Student: A tryptophan in a loop stands out at this site on a eumetazoan peptide-methionine (R)-S-oxide reductase, and an antibody Fv is modelled against it.

The target is: MSSQQSDPGVVDKSQLEEAKKKLTPEQYHVTQEKGTERPFSGVYNKHSEPGTYRCVVCNDLLFESDSKFDSGCGWPAFSDVIDKSKVKLTTDSSHGMIRTEVTCNNCGAHLGHVFDDGPRPTGQRYCINSCSLNFEAKR

The starting antibody is: VH: QVQLVQSGAEVKKPGASVKVSCKAFGYTLTDNGMHWVRQAPGQGLEWVGWILPKKGLTKYAQKFQGRVTMTRDTSISTAYMELSRLRSDDTAVYYCARGLYGDDDEIEGVWGQGTMVTVSS VL: DIQMTQSPSSVSASVGDRVTIACRASQDVDLALNWYQQRPGKAPQLLIYAADSLASGVPSRFSGSGSGTDFTLTINSLQPEDFATYYCQQTLTFPFTFGGGTKLEIK

In silico complex, binder last:
Amino acid sequence: MSSQQSDPGVVDKSQLEEAKKKLTPEQYHVTQEKGTERPFSGVYNKHSEPGTYRCVVCNDLLFESDSKFDSGCGWPAFSDVIDKSKVKLTTDSSHGMIRTEVTCNNCGAHLGHVFDDGPRPTGQRYCINSCSLNFEAKR
Amino acid sequence: QVQLVQSGAEVKKPGASVKVSCKAFGYTLTDNGMHWVRQAPGQGLEWVGWILPKKGLTKYAQKFQGRVTMTRDTSISTAYMELSRLRSDDTAVYYCARGLYGDDDEIEGVWGQGTMVTVSS
Amino acid sequence: DIQMTQSPSSVSASVGDRVTIACRASQDVDLALNWYQQRPGKAPQLLIYAADSLASGVPSRFSGSGSGTDFTLTINSLQPEDFATYYCQQTLTFPFTFGGGTKLEIK
């Protein structure tokens, strides 16, 4: 069988299960159980190096450093996703709150939330858990 | 030492404007956001707004939208808050506060000393 | 806007006492909750960030707990310098609203 790892943005079910086994407990809790890492604890919270951010589970490309900004909330914040098709947005109105969950569209990993209090032109603030991401430095 | 030093007290008449400055020492102003918080005499803390000095991005509490402007001059490490069309209920101490900064074990809060703005007819 | 409600609005206690102060958010704020101490005539000082983490230099007699909508600040074995006003603040979404404050007075 040819490996489906050669198909960008597609992860077959067995490869996804193997990737989940390699997650740390915190990565698993966040990406698989919709947990939230502690504010200010993530390696990318203050991170400003040029590059891209990929899903920690399936390695699909999600954000780029040009959209990253410090909102002061204690989590990495992005004003935009690299491509709208890379994430799935699900409105959560639990407890009378209007929060929009952000998941990786390729593998379903929980990434964080998006708020409408972000900078122009998008007006969006993607508040994303560091441990849901892997950074790849720009050469 | 990291420090925020604010401009001195102001007395204004209703309808005037006030511009409060907040000069940063001991860190680079563009490293993180700056909040403005006010406190009327005998009252609690009220968030006024925020500026991200690196990009000049701002967010204001709804009650101040249209009357407040937050700016900065990075060449002199200074943030500003200007409040226009002052009314007597704008009488308060105005604080600047640096957004939380540092690694998890080193988080510290840094506030300016406060600027009393008195609005009286 | 997320409303933050503190209780009680004031409390009287003696040196050596244990005091708890409650903060309730109108919406789930996860762990994005700070506590501040303000002594009379002074700027606020950060005590607790991320609901339960002590800020740099804060004595271990202060502790925070909670997540989501219900949070508690605890002061064990009160000291004379602890008589002040305490504020919670949510930092999940703008505006970063404060609670109404709890004044801790000497009995």

How should I read the comparisons?

Tutor: All structures and outcomes here are computed, so each verdict rests on a model's assessment of the interface and not on an experiment. HC and LC mark the antibody's heavy and light chains, each numbered sequentially. Every design is compared with the parent sequence, meaning the best one so far.

Student: What does T to I at position 91 of the LC do? In CDR-L3, that threonine only grazes target C73.

Tutor: Predicted affinity increases, and the change is kept. LC I91 rests against target F40 and C73. Isoleucine retains threonine's branched shape but replaces the hydroxyl with a larger nonpolar group, which probably fills this hydrophobic spot more fully.

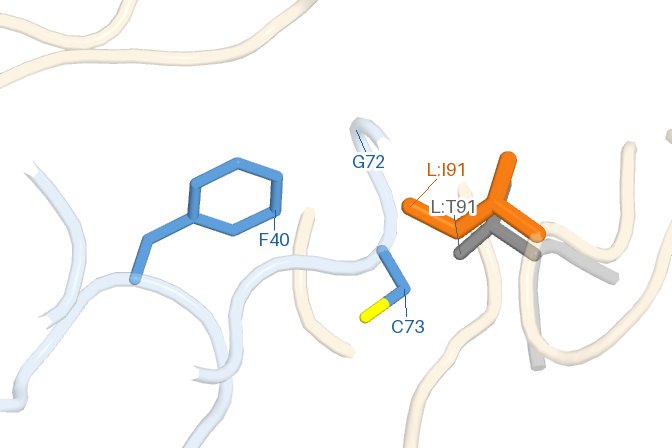
T to I at LC position 91, with the old side chain in gray, the new one in orange, and target F40, G72 and C73 in blue. Only one of the repeated predictions is pictured each time, with dashes for its possible hydrogen bonds; some don't hold up in repeat predictions, and the text doesn't count them.

Student: HC G33, in CDR-H1, has only marginal contact with target D70. What about G to N at position 33?

Tutor: This design comes out ahead in the prediction and becomes the parent sequence. HC N33 lies against target D70 and hydrogen bonds to it through both backbone and side chain. HC W50 also gains contact with target F69 and a bond to the backbone of target S71. The amide likely gives the aspartate a partner that glycine cannot supply.

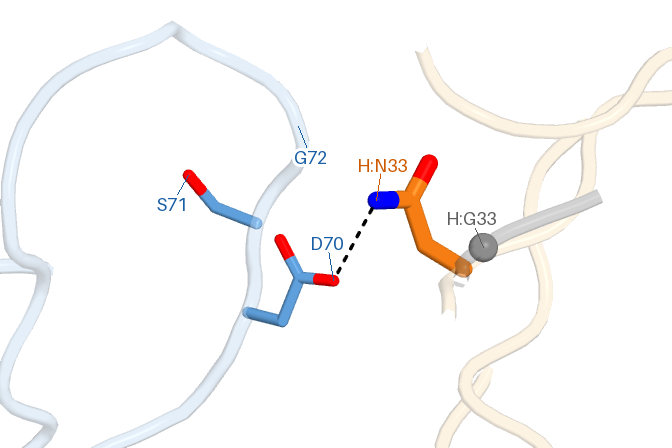
G to N at HC position 33, beside target D70, S71 and G72.

Student: HC L52, in CDR-H2, leans on that same aspartate. How does L to D at position 52 fare?

Tutor: It is a better predicted binder, so this change is carried forward too. HC D52 hydrogen bonds to the backbone of target D70. HC W50 now touches that residue and bonds to its backbone, while HC L57 reaches target F69. You might expect two aspartates to repel, but a carboxylate can accept a bond from a backbone NH, and the smaller residue may let its neighbors settle closer.

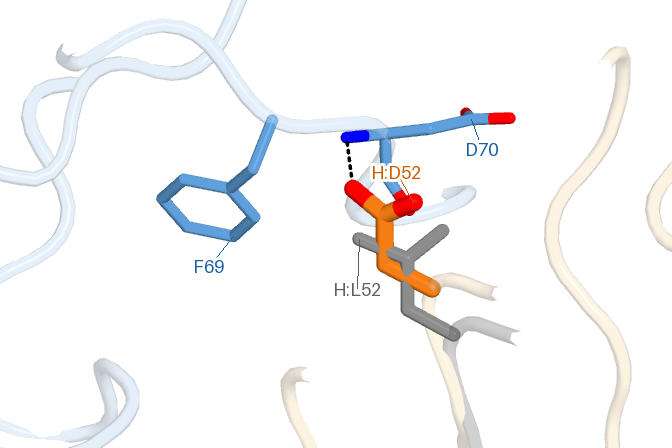
L to D at HC position 52, with target F69 and D70.

Student: The framework residue LC Y49 sits against target F40. What happens with Y to F at position 49?

Tutor: Predicted affinity is about the same, and the parent sequence stays. LC F49 keeps that contact, suggesting that the ring does the work and the hydroxyl adds little.

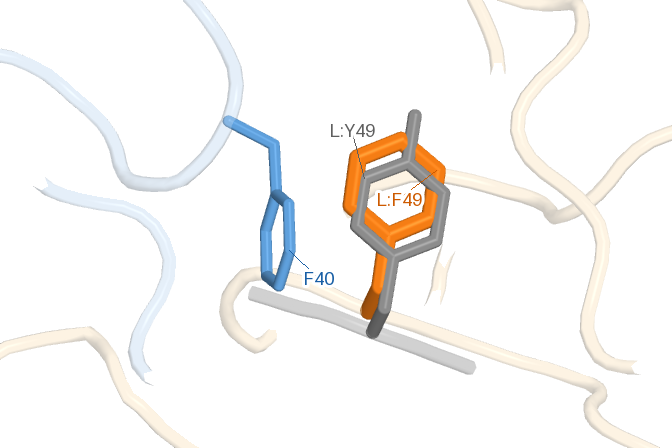
Y to F at LC position 49, next to target F40.

Student: And Q to L at position 27 of the LC? This CDR-L1 glutamine touches target M97.

Tutor: The two come out level in the prediction, so glutamine remains. Leucine touches the same methionine, and making this contact more hydrophobic apparently brings no advantage.

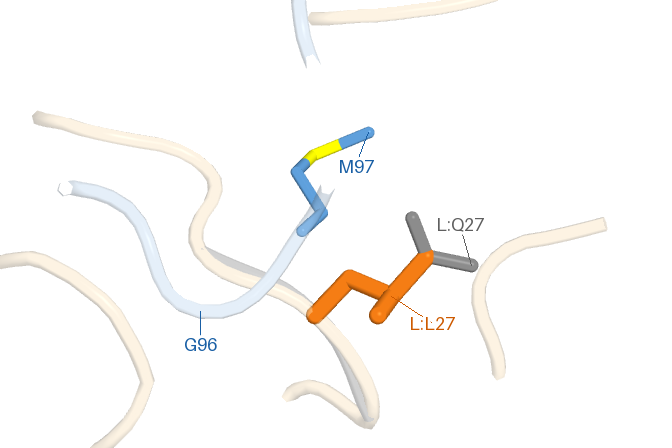
Q to L at LC position 27, near target G96 and M97.

Student: In CDR-L3, LC F94 contacts target S71 and D117, and its backbone hydrogen bonds to the latter. What follows from F to L at position 94?

Tutor: Predicted affinity decreases, and phenylalanine is retained. Leucine preserves both interactions with target D117 but no longer reaches S71. HC W50 also loses its hold on target D70, and the side chain of HC N33 bonds to that residue's backbone instead of its carboxylate. The ring may help position this target loop against the HC.

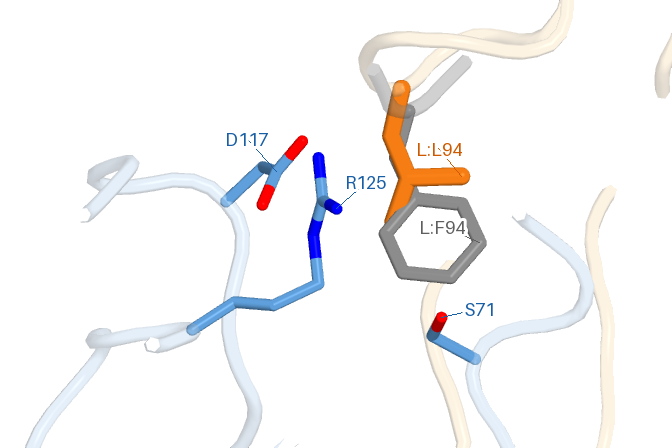
F to L at LC position 94, with target S71, D117 and R125.

Student: Nearby, LC L92 nestles against the target's tryptophan, W75, and its F115, with a backbone hydrogen bond to target R125. What about L to E at position 92?

Tutor: That is computed to be unfavorable and is dropped. LC E92 keeps the backbone bond and forms a salt bridge with target R99, which LC D28 now also presses against. However, both aromatic contacts disappear. The new charge pair probably cannot repay the loss of nonpolar packing.

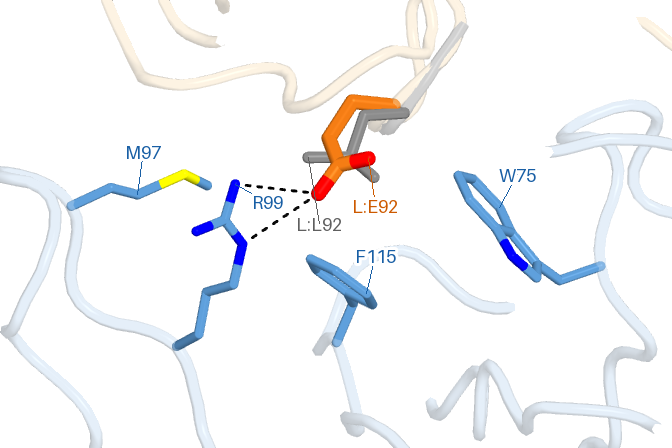
L to E at LC position 92, among target W75, M97, R99 and F115.

Student: HC D104, in CDR-H3, has no consistent contact with the target. What does D to G at position 104 do?

Tutor: Predicted affinity is essentially unchanged, and the parent sequence stands. Glycine makes no lasting contact either, which fits a position outside the interface.

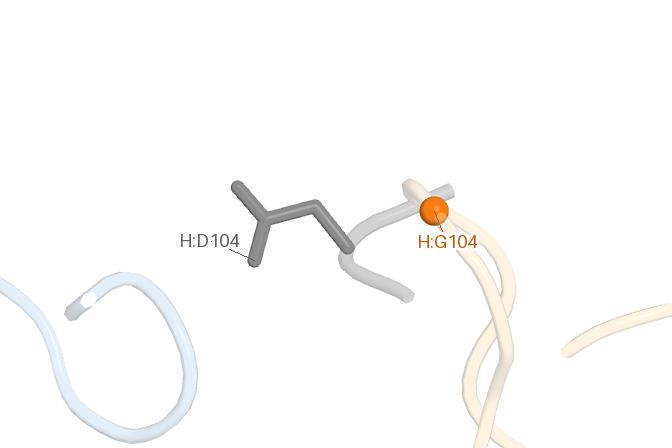
D to G at HC position 104, with the old antibody overlaid on the new pose and no target residue near enough to draw.

Student: LC S53, in CDR-L2, hydrogen bonds to target R38. How does S to M at position 53 compare?

Tutor: It is computed to be neutral, so serine stays. Methionine gives up the bond and merely brushes the arginine. The bond seems dispensable, perhaps because LC D52 already has a salt bridge to that residue.

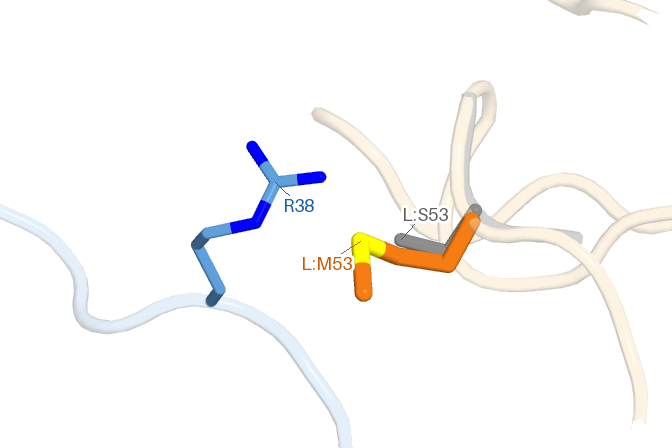
S to M at LC position 53, beside target R38.

Student: In CDR-L1, LC D28 touches target H95 and holds target R99 through a salt bridge and a backbone hydrogen bond. What about D to N at position 28?

Tutor: The design is a comparable predicted binder and is not adopted. LC N28 retains only the backbone bond, but LC D30 now forms a salt bridge with target R99. That neighboring acid may compensate for the missing charge.

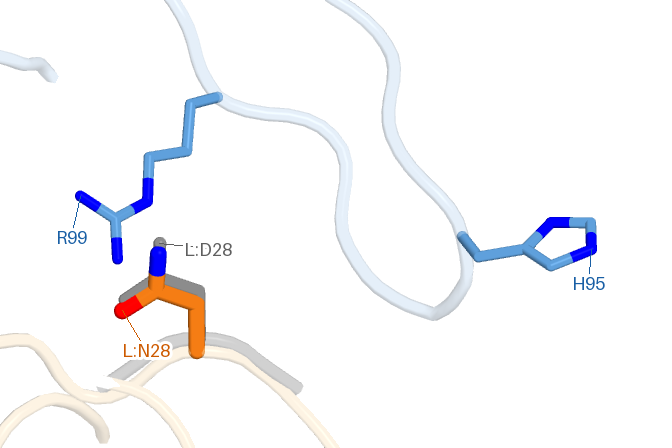
D to N at LC position 28, with target H95 and R99.

Student: HC N32, in CDR-H1, just skims target D70. What comes of N to D at position 32?

Tutor: Predicted affinity holds steady, and asparagine remains. HC D32 makes a salt bridge with target K46 but also sits close to the negative charge of target D70. The attraction and repulsion plausibly cancel.

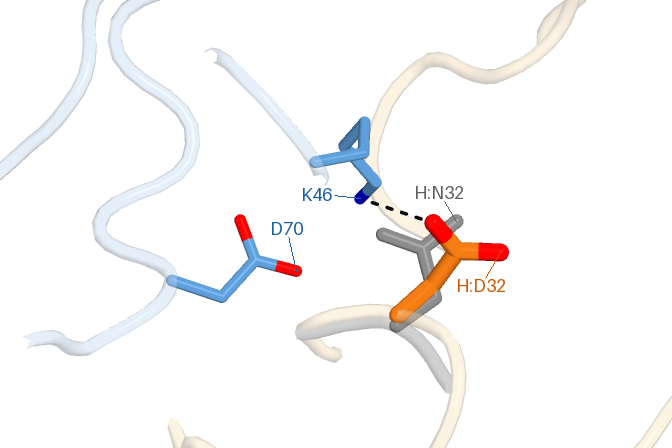
N to D at HC position 32, near target K46 and D70.

Student: Back at LC L92, with its contacts to target W75, F115 and R125, what does L to I at position 92 give?

Tutor: It roughly ties in the prediction, so leucine stays. Isoleucine keeps both aromatic contacts and the backbone bond, and LC D30 gains a salt bridge to target R99. Set beside the glutamate design, this suggests that nonpolar character matters more here than exact branching.

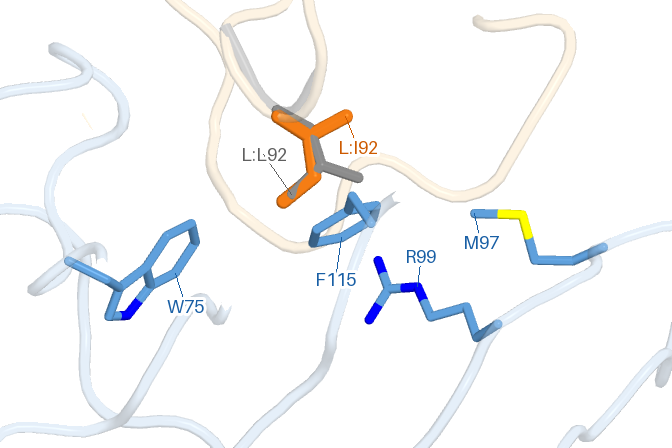
L to I at LC position 92, among target W75, M97, R99 and F115.

Student: And F to N at position 94 of the LC, where the ring meets target S71 and D117?

Tutor: This design comes out behind in the prediction and is set aside. Asparagine keeps the interactions with target D117 and even adds a hydrogen bond, but loses target S71. Around target D70, HC W50 and HC N33 are disturbed just as with leucine. A polar and a nonpolar replacement thus share the same losses, which points to the ring's size and shape.

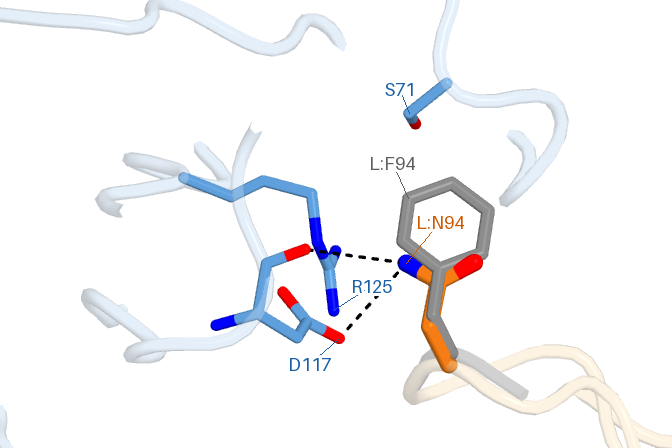
F to N at LC position 94, with target S71, D117 and R125.

Student: Returning to LC Q27 and its contact with target M97, how does Q to Y at position 27 do?

Tutor: Predicted affinity hardly moves, so the parent sequence is kept. Tyrosine touches target M97 and R99 and hydrogen bonds to the backbone of target I98. The contacts do not explain why these additions bring no gain.

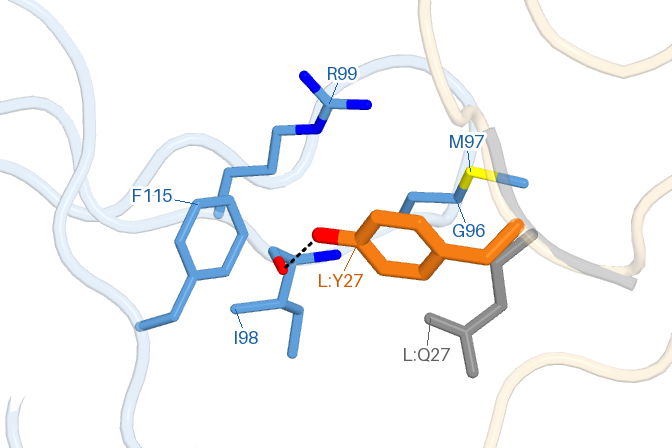
Q to Y at LC position 27, with target residues including M97, I98 and R99.

Student: HC L57, in CDR-H2, lies against target F69 and P119. What about L to Y at position 57?

Tutor: The change is computed to be neutral and is not carried forward. Tyrosine keeps both contacts. HC K59 gains a hydrogen bond to the backbone of target G118, while HC K55 loses one to the backbone of target K68 and LC F96 parts from target C73. These shifts may offset each other.

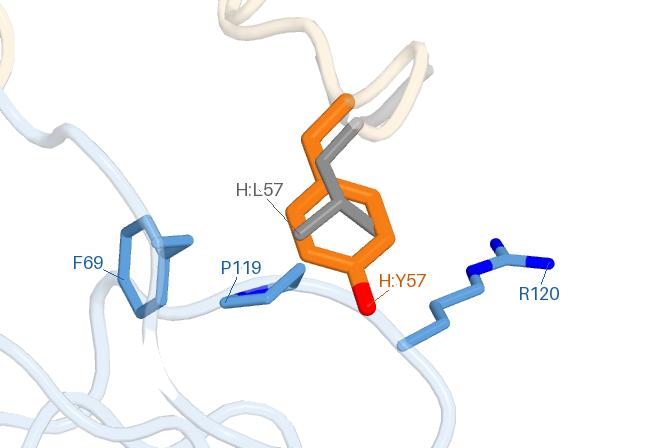
L to Y at HC position 57, beside target F69, P119 and R120.

Student: What if that leucine, against the same two target residues, takes the change L to F at position 57?

Tutor: Predicted affinity is again similar, and leucine remains. Phenylalanine touches target F69 and P119, with the same losses elsewhere as tyrosine but without the extra bond. So those shifts probably count for little, and leucine seems to supply enough nonpolar surface already.

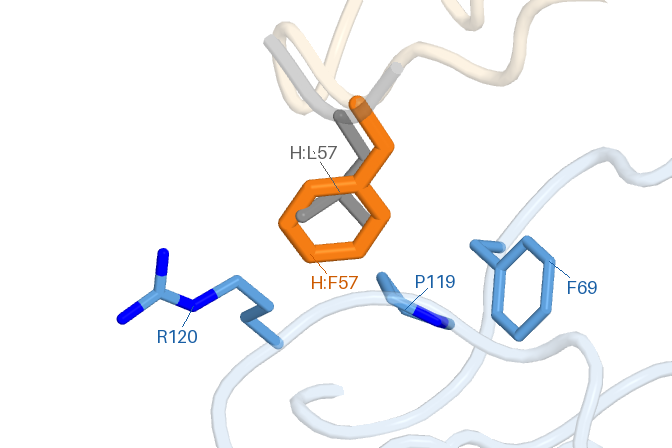
L to F at HC position 57, beside target F69, P119 and R120.

Student: Which design is best overall?

Tutor: The one combining T to I at LC position 91, G to N at HC position 33 and L to D at HC position 52. Its predicted affinity is far higher than that of the starting antibody, and its interface is modelled with confidence.

Its sequence is: VH: QVQLVQSGAEVKKPGASVKVSCKAFGYTLTDNNMHWVRQAPGQGLEWVGWIDPKKGLTKYAQKFQGRVTMTRDTSISTAYMELSRLRSDDTAVYYCARGLYGDDDEIEGVWGQGTMVTVSS VL: DIQMTQSPSSVSASVGDRVTIACRASQDVDLALNWYQQRPGKAPQLLIYAADSLASGVPSRFSGSGSGTDFTLTINSLQPEDFATYYCQQILTFPFTFGGGTKLEIK

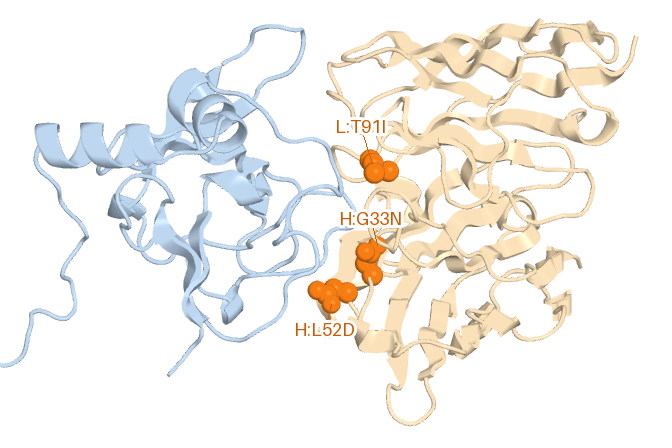
The whole final complex, with the target in pale blue, the antibody in pale orange, and LC I91, HC N33 and HC D52 as orange spheres.

Student: So what does this target want from a binder?

Tutor: The predictions favor matching two kinds of surface. The target's nonpolar residues suit aliphatic side chains: isoleucine at LC position 91 against target F40 and C73, and leucine or isoleucine at LC position 92 against target W75 and F115. The loop around target D70 suits compact hydrogen-bonding partners, HC N33 and HC D52, alongside HC W50, with the ring of LC F94 spanning target S71 and D117.

LC positions 27, 28, 49 and 53 and HC positions 32, 57 and 104 tolerate the changes tried, without a predicted gain. The predictions argue against glutamate at LC position 92 and against trading the ring at LC position 94 for leucine or asparagine. At those two positions, an added salt bridge or hydrogen bond does not appear to make up for lost packing.